Shaping a minibinder against a Streptomycetaceae oxidoreductase

The starting design is a 67-residue minibinder with three helices, modelled against a nitroreductase family deazaflavin-dependent oxidoreductase from Streptomycetaceae. Every structure here and every verdict on binding comes from computation, not measurement.

Target sequence: MSERLQRNQLVIDEFRSAGGVVGGDFAGTPLLLLTTTGARTGEQHTMPLLYLKDGERLVVFGANGGREHHPGWYHNLLADPSALVEIGKGSFKVTAAATEGEERARLWAQQLPLTPYFADFATRAGSRIIPVVVLTRSDV

Starting design: QEEEPEEPENLLVAFVRELRRIARENGGNAAPAMFEFFDEAEDKLDDEEWEVFEQIFLALLRELRRR

Predicted starting complex, target first:
Amino acid sequence: MSERLQRNQLVIDEFRSAGGVVGGDFAGTPLLLLTTTGARTGEQHTMPLLYLKDGERLVVFGANGGREHHPGWYHNLLADPSALVEIGKGSFKVTAAATEGEERARLWAQQLPLTPYFADFATRAGSRIIPVVVLTRSDV
Amino acid sequence: QEEEPEEPENLLVAFVRELRRIARENGGNAAPAMFEFFDEAEDKLDDEEWEVFEQIFLALLRELRRR
Repeated sequence: MSERLQRNQLVIDEFRSAGGVVGGDFAGTPLLLLTTTGARTGEQHTMPLLYLKDGERLVVFGANGGREHHPGWYHNLLADPSALVEIGKGSFKVTAAATEGEERARLWAQQLPLTPYFADFATRAGSRIIPVVVLTRSDV
Repeated sequence: QEEEPEEPENLLVAFVRELRRIARENGGNAAPAMFEFFDEAEDKLDDEEWEVFEQIFLALLRELRRR
């Protein structure tokens, strides 16, 4: 396993030291850190992600600003769905699964009132379907 | 009106810091300025850096909308 520092390591370190928030005035912002295994390199990659809670599950969205390609973390999860989540003061392993059909539609509808700009991103993405990924704790 | 200090070592850190400033100083009218900066960030940051920036951008917008 590679222990190479990621280029965004300074931002990740700040995020961890600030208790998982974007900045003091935005302490209610729901971000987690997701660590995935690089699809091409096998190296671990950590980044903050906006998420929703759906019961005991966590939900993340591959909007990627409406670009026509999926974010790197989604490609990593397709290659290896095992990941580590850090949220609040906890850390645990998860298994990722992309949602389809009615489940995807329900979760997408839940996030729209919270982040209405995702509708604009879906339009910008063209034919790319923005992934709606459920993270289920796997080390219980 | 502060003069910018030495160029930051990490471009992503600088962009996140500036994004936070824009969000804080524009109050409830921050979204247009934030989106202009979003376009600049997309142009200047590499793919991995931009993906991190984009998540922080969305979190800030969500928080501002809650108010």

The binder's third helix lies across the target's Met47 to Tyr51 stretch and neighbouring loops. Its first helix rests against the target's Leu10, Glu14 and Phe26, and its second against Tyr117 and Phe121. Acidic binder residues pair with the target's Arg7, Arg67 and Arg124. Each variant mutates the parent, meaning the best design so far, and is compared with it.

What does Gln55Leu do in the third helix? It is predicted to weaken binding sharply. The parent's glutamine rests on the target's Pro48 and Leu49 and hydrogen bonds to the backbone of Leu50. The variant finds no reliable placement, perhaps because leucine has no polar tip to satisfy that backbone.

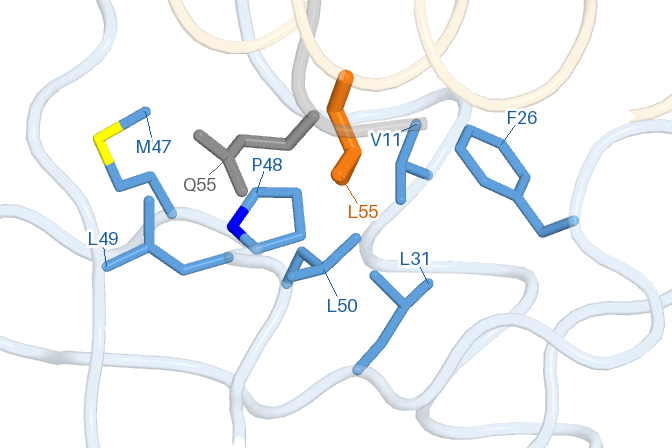
Gln55Leu near the target's Pro48, Leu49 and Leu50, with the old side chain gray, the new one orange and target residues blue. Each close-up shows one of several predicted models, with close polar atoms joined by dashes; the text goes by what most predictions agree on, which may be fewer bonds.

How do Glu48Gln and Gln55Met, both in the third helix, fare together? Predicted binding weakens greatly, and the model cannot settle on a complex. Glu48 only grazes the target's Arg7, Asn8 and His45, whereas methionine, like leucine, removes the hydrogen-bonding amide at position 55. That loss is the likelier cause, though this pair cannot separate the two.

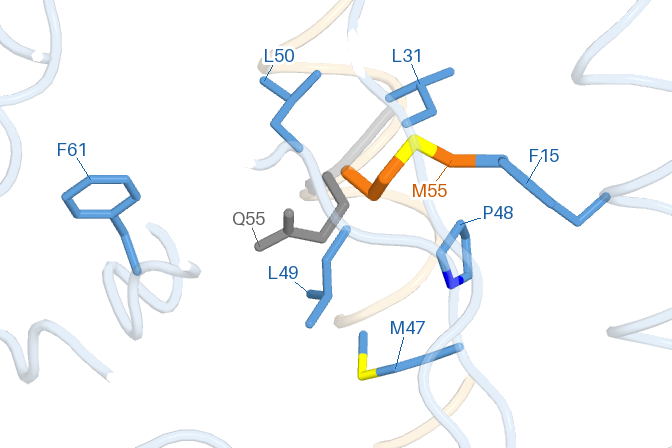
Gln55Met beside the target's Pro48, Leu49 and Leu50.

What about Ile56Ala, one step along the helix? This is predicted to weaken binding severely. Isoleucine lies against the target's Val22, while the alanine variant has no dependable binding arrangement. A lone methyl group probably leaves this hydrophobic spot underfilled.

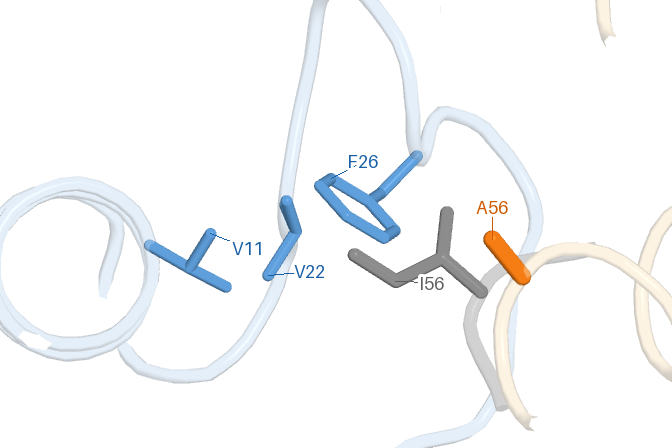
Ile56Ala near the target's Val11, Val22 and Phe26.

What comes of Glu48Asp with Val52Leu, early in the third helix? The pair is predicted to weaken binding. Asp48 forms a salt bridge with the target's Arg4, and Leu52 adds Val11 and Ile12 to valine's target partners, Asn8, Met47 and Pro48. However, the binder's Arg62 loses its hydrogen bond to the target's Tyr51 backbone. The larger leucine may shift the helix, but neither mutation is tested alone here.

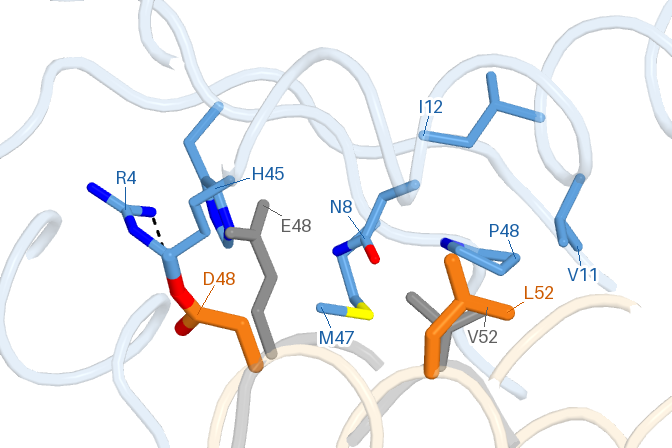
Val52Leu and Glu48Asp with the target's Arg4, Asn8, Val11, Met47 and Pro48.

How does the second helix respond to Met34Ile? The prediction is weaker binding, although neither side chain keeps steady contact with the target. Elsewhere, the binder's Glu42 loses a salt bridge to the target's Arg124 while its Glu49 gains one to Arg7. The contacts offer no clear explanation, though a beta-branched residue might disturb the helix.

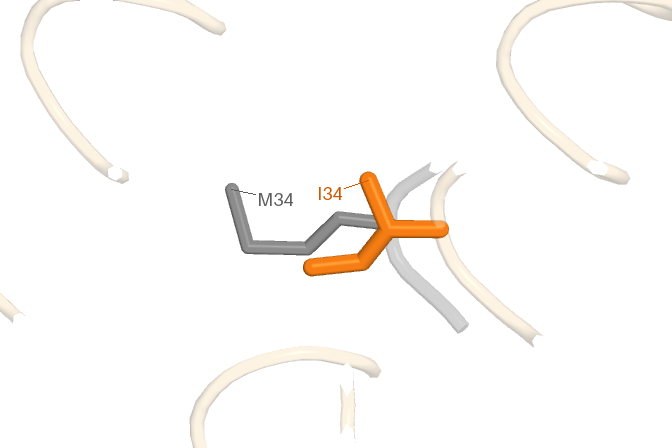
Met34Ile, with no target residue near enough to be drawn.

What happens with Ile56Leu? Predicted binding is essentially unchanged, so the parent stays. Leucine leans on the target's Val11 where isoleucine meets Val22. Together with the alanine result, this suggests that hydrophobic bulk matters more here than exact shape.

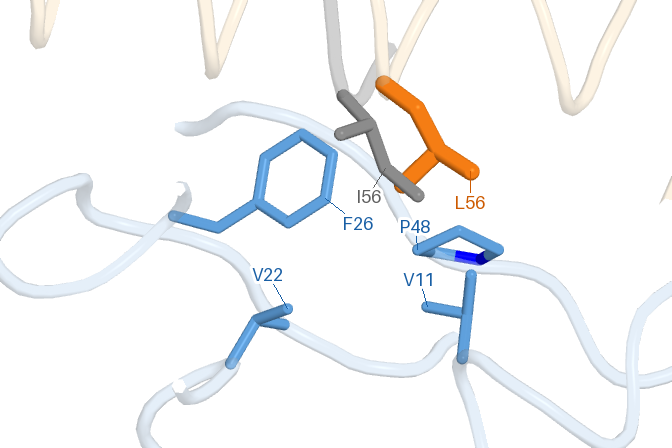
Ile56Leu near the target's Val11 and Val22.

And Ala31Met, in the second helix? It too leaves predicted binding about level and is not kept. Alanine only brushes the target's Tyr117, whereas methionine settles against the ring, a contact that apparently adds little.

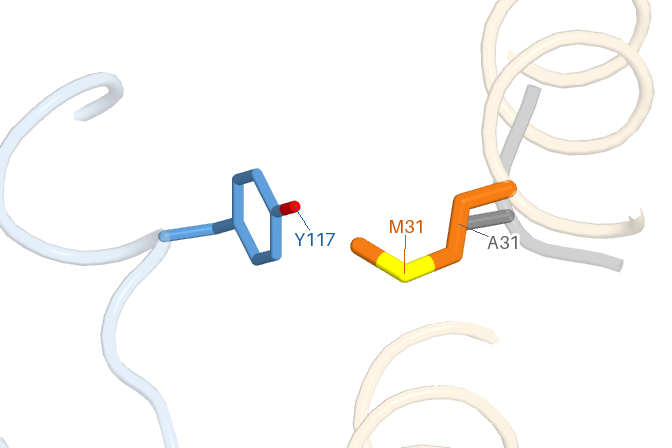
Ala31Met beside the target's Tyr117.

What is the effect of Glu51Arg in the third helix? Binding is predicted to weaken drastically. Glutamate sits against the target's Pro71 and hydrogen bonds to the backbone of Gly72, at the start of a helix. Exposed backbone NH groups at such sites suit a negative charge, so a longer, positive side chain may explain why no credible complex emerges.

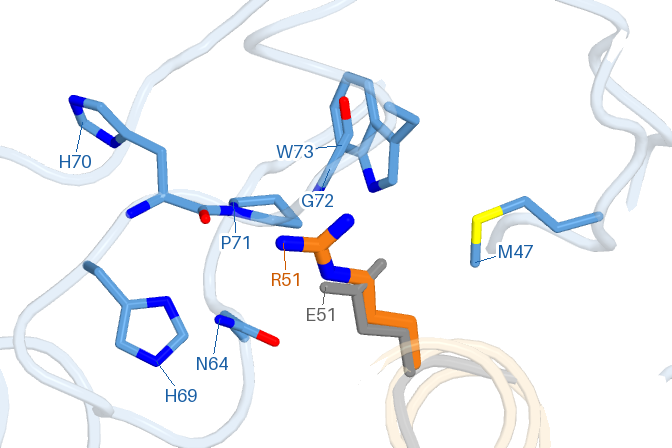
Glu51Arg laid onto the parent's pose, near the target's Pro71, Gly72 and Trp73.

How does the design take Phe35Leu, in the second helix, with Arg65Gln, near the end of the third? Together they are predicted to strengthen binding, and this variant becomes the parent. Leu35 keeps phenylalanine's contact with the target's Tyr117. Gln65, like arginine, touches the target's Pro116 and hydrogen bonds to the Pro113 backbone. The binder's Ala31 and Phe38 now reach the target's Tyr117 and Gly65 respectively, and its Asp39 replaces Glu42 as the partner of Arg124. The smaller leucine may let the second helix sit closer, but the credit cannot be divided.

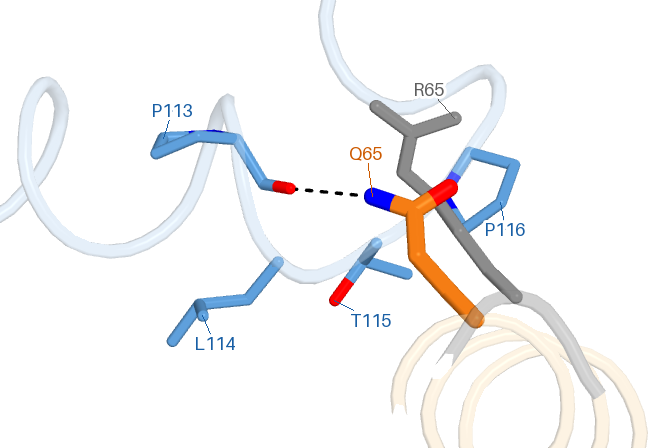
Arg65Gln beside the target's Pro113 to Pro116.

What follows from Leu64Ala, late in the third helix? It is predicted to weaken binding. Leucine covers the target's Phe26, while alanine has no lasting target contact. The binder's Ala23 also leaves that ring, and its Arg62 loses the bond to the target's Tyr51. Leucine seems to hold a small hydrophobic cluster together.

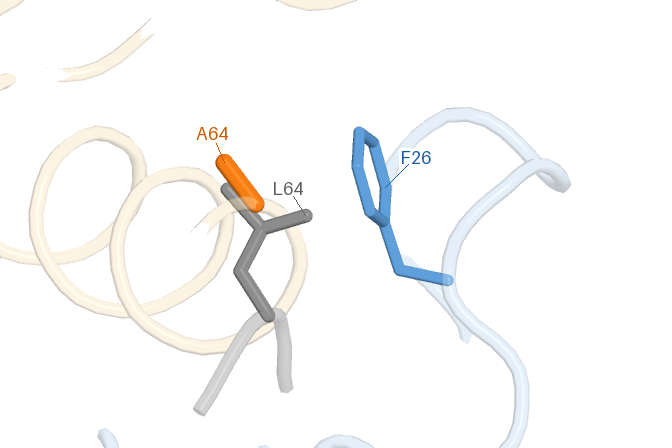
Leu64Ala next to the target's Phe26.

What does Val13Asp bring to the first helix? Predicted binding strengthens, and the mutation is carried forward. Both side chains touch the target's Leu10. Farther off, the binder's Trp50 gains a hydrogen bond to the target's Asn64 backbone, while its Leu12 leaves Val11. These changes do not clearly explain the gain. Aspartate may suit the helix's first turn or the target's nearby Arg7, though no salt bridge appears.

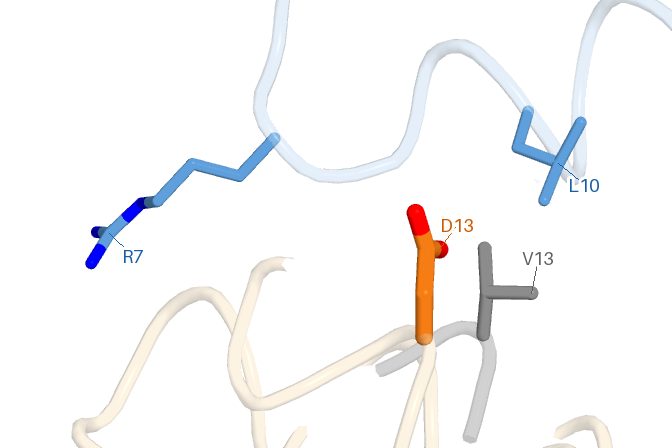
Val13Asp near the target's Arg7 and Leu10.

Where do Ala59Pro and Glu63Asp leave the third helix? They are predicted to weaken binding heavily, with no trustworthy placement on the target. In the parent, Ala59 nestles against the target's Leu31, and Glu63 skims the loop from Phe26 to Thr29. Proline lacks a backbone NH and tends to kink helices, making it the main suspect, although it is not tested alone.

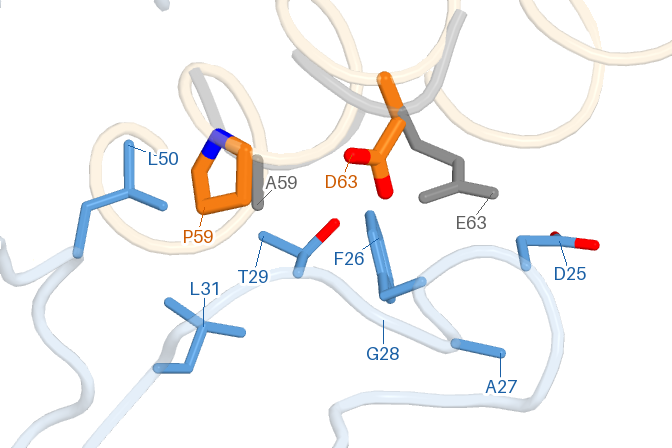
Ala59Pro and Glu63Asp laid onto the parent's pose, near the target's Phe26 to Thr29 and Leu31.

What of Asn10Asp, in the loop before the first helix? Weaker binding is predicted. Asparagine hydrogen bonds to the backbone of the target's Arg7, whereas aspartate hardly reaches that residue. The bond probably needs asparagine's amide as a donor, which a carboxylate cannot replace.

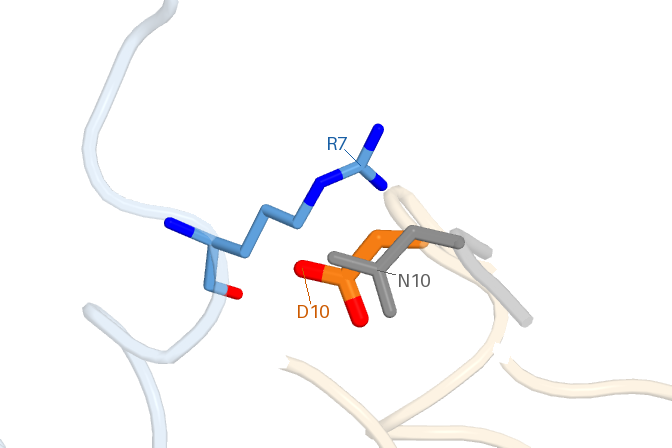
Asn10Asp beside the target's Arg7.

How does Glu48Asp do on its own? It is predicted to strengthen binding and joins the parent. Glutamate by now forms a salt bridge with the target's Arg7, and aspartate preserves it. The binder's Val52 gains contact with the target's Val11, and its Ala59 makes a backbone-to-backbone hydrogen bond with Thr29. The shorter acid may seat the helix more snugly. This also points toward Val52Leu in the earlier pairing's setback, although the parent has since changed.

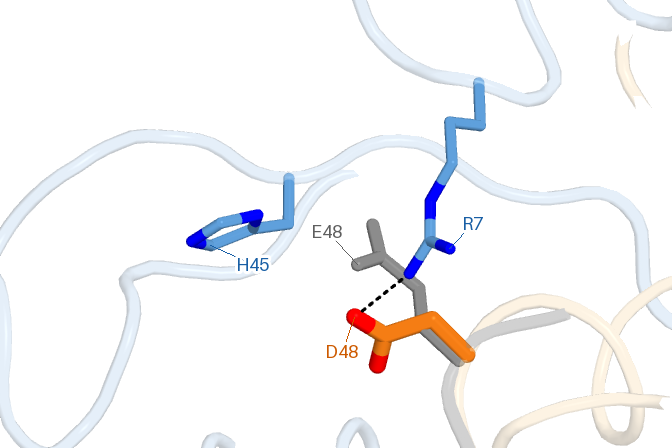
Glu48Asp near the target's Arg7 and His45.

What does the third helix make of Trp50Glu? Predicted binding weakens steeply. Tryptophan lies against the target's Arg67 and hydrogen bonds to the Asn64 backbone, and glutamate keeps only the Arg67 contact. Despite some new contacts elsewhere, the binder's Arg24, Ala31 and Phe38 lose theirs with the target's Phe26, Tyr117 and Gly65. An opposite charge seems a poor substitute for the broad ring and its NH donor.

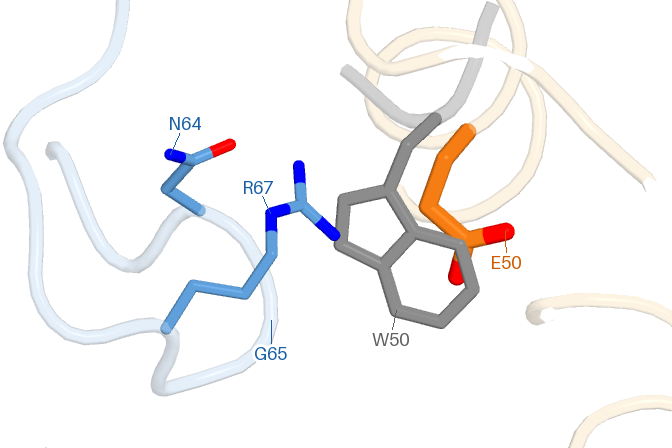
Trp50Glu beside the target's Asn64, Gly65 and Arg67.

What results when Met34Ile accompanies Glu42Arg in the second helix? The combination is predicted to weaken binding. Position 34 again has no steady target contact. Arg42 gains a hydrogen bond to the target's Gly65 backbone, but gives up glutamate's salt bridge with Arg67 and brings positive charge close to Arg124. Repulsion is plausible, yet Met34Ile alone already lowered predicted binding, so arginine's share is uncertain.

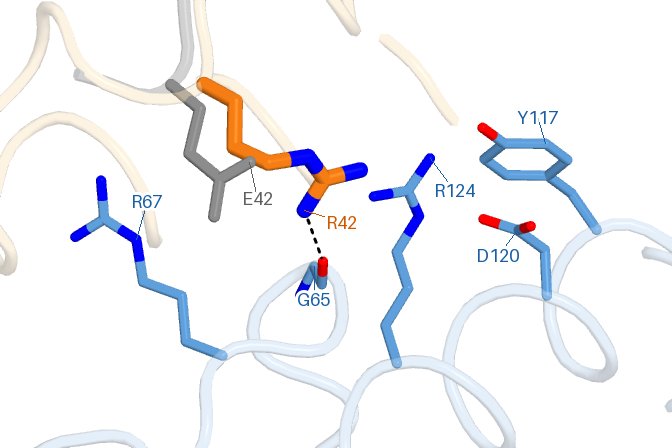
Glu42Arg near the target's Gly65, Arg67 and Arg124.

How do Val52Leu and Ala59Ser combine in the third helix? They are predicted to weaken binding by a wide margin. Leu52 keeps the target's Asn8 but trades Val11, Met47 and Pro48 for Phe26. Ser59 leaves the target's Leu31 and hydrogen bonds to Thr29 and the Asp25 backbone. The binder's Asn10, Leu12 and Asp13 also lose contacts, suggesting a shifted interface. Both variants carrying Leu52 fall behind, but neither isolates it.

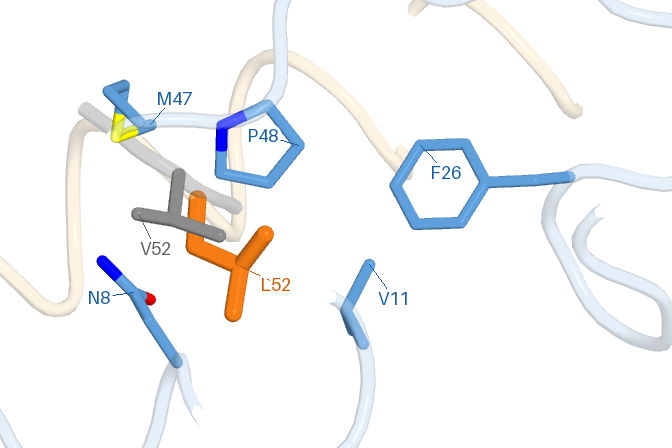
Val52Leu among the target's Asn8, Val11, Phe26, Met47 and Pro48.

The best design overall carries Val13Asp, Phe35Leu, Glu48Asp and Arg65Gln. Its interface is modelled with confidence, and it is predicted to bind much more strongly than the starting design.

Final design: QEEEPEEPENLLDAFVRELRRIARENGGNAAPAMLEFFDEAEDKLDDDEWEVFEQIFLALLRELQRR

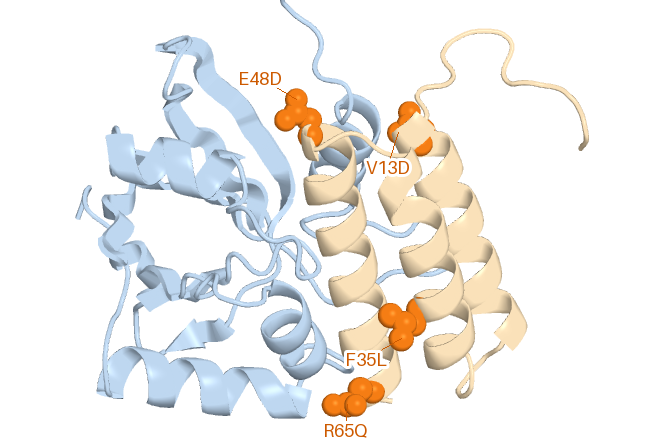
The whole final complex, with the target pale blue, the binder pale orange and side chains that differ from the start as orange spheres.

For this target, the predictions favor an intact third helix that combines hydrophobic packing with hydrogen bonds to the target's backbone. The binder's Trp50, Glu51 and Gln55 supply such bonds to Asn64, Gly72 and Leu50, and its Asn10 adds one to Arg7 from outside the helix. Binder position 56 needs isoleucine or leucine near the target's Val11 and Val22, and position 64 favors leucine over Phe26. Around the edges, the predictions favor acids facing the target's Arg7, Arg67 and Arg124, including aspartate at binder position 48, along with Asp13 and the pairing of Leu35 with Gln65.

In the binder, they argue against nonpolar residues at 55, arginine at 51, glutamate at 50, aspartate at 10, alanine at 56 or 64, and isoleucine at 34. On less direct evidence, they also favor keeping Val52 and Ala59 small and nonpolar, keeping Glu42 acidic, and leaving proline out of the third helix.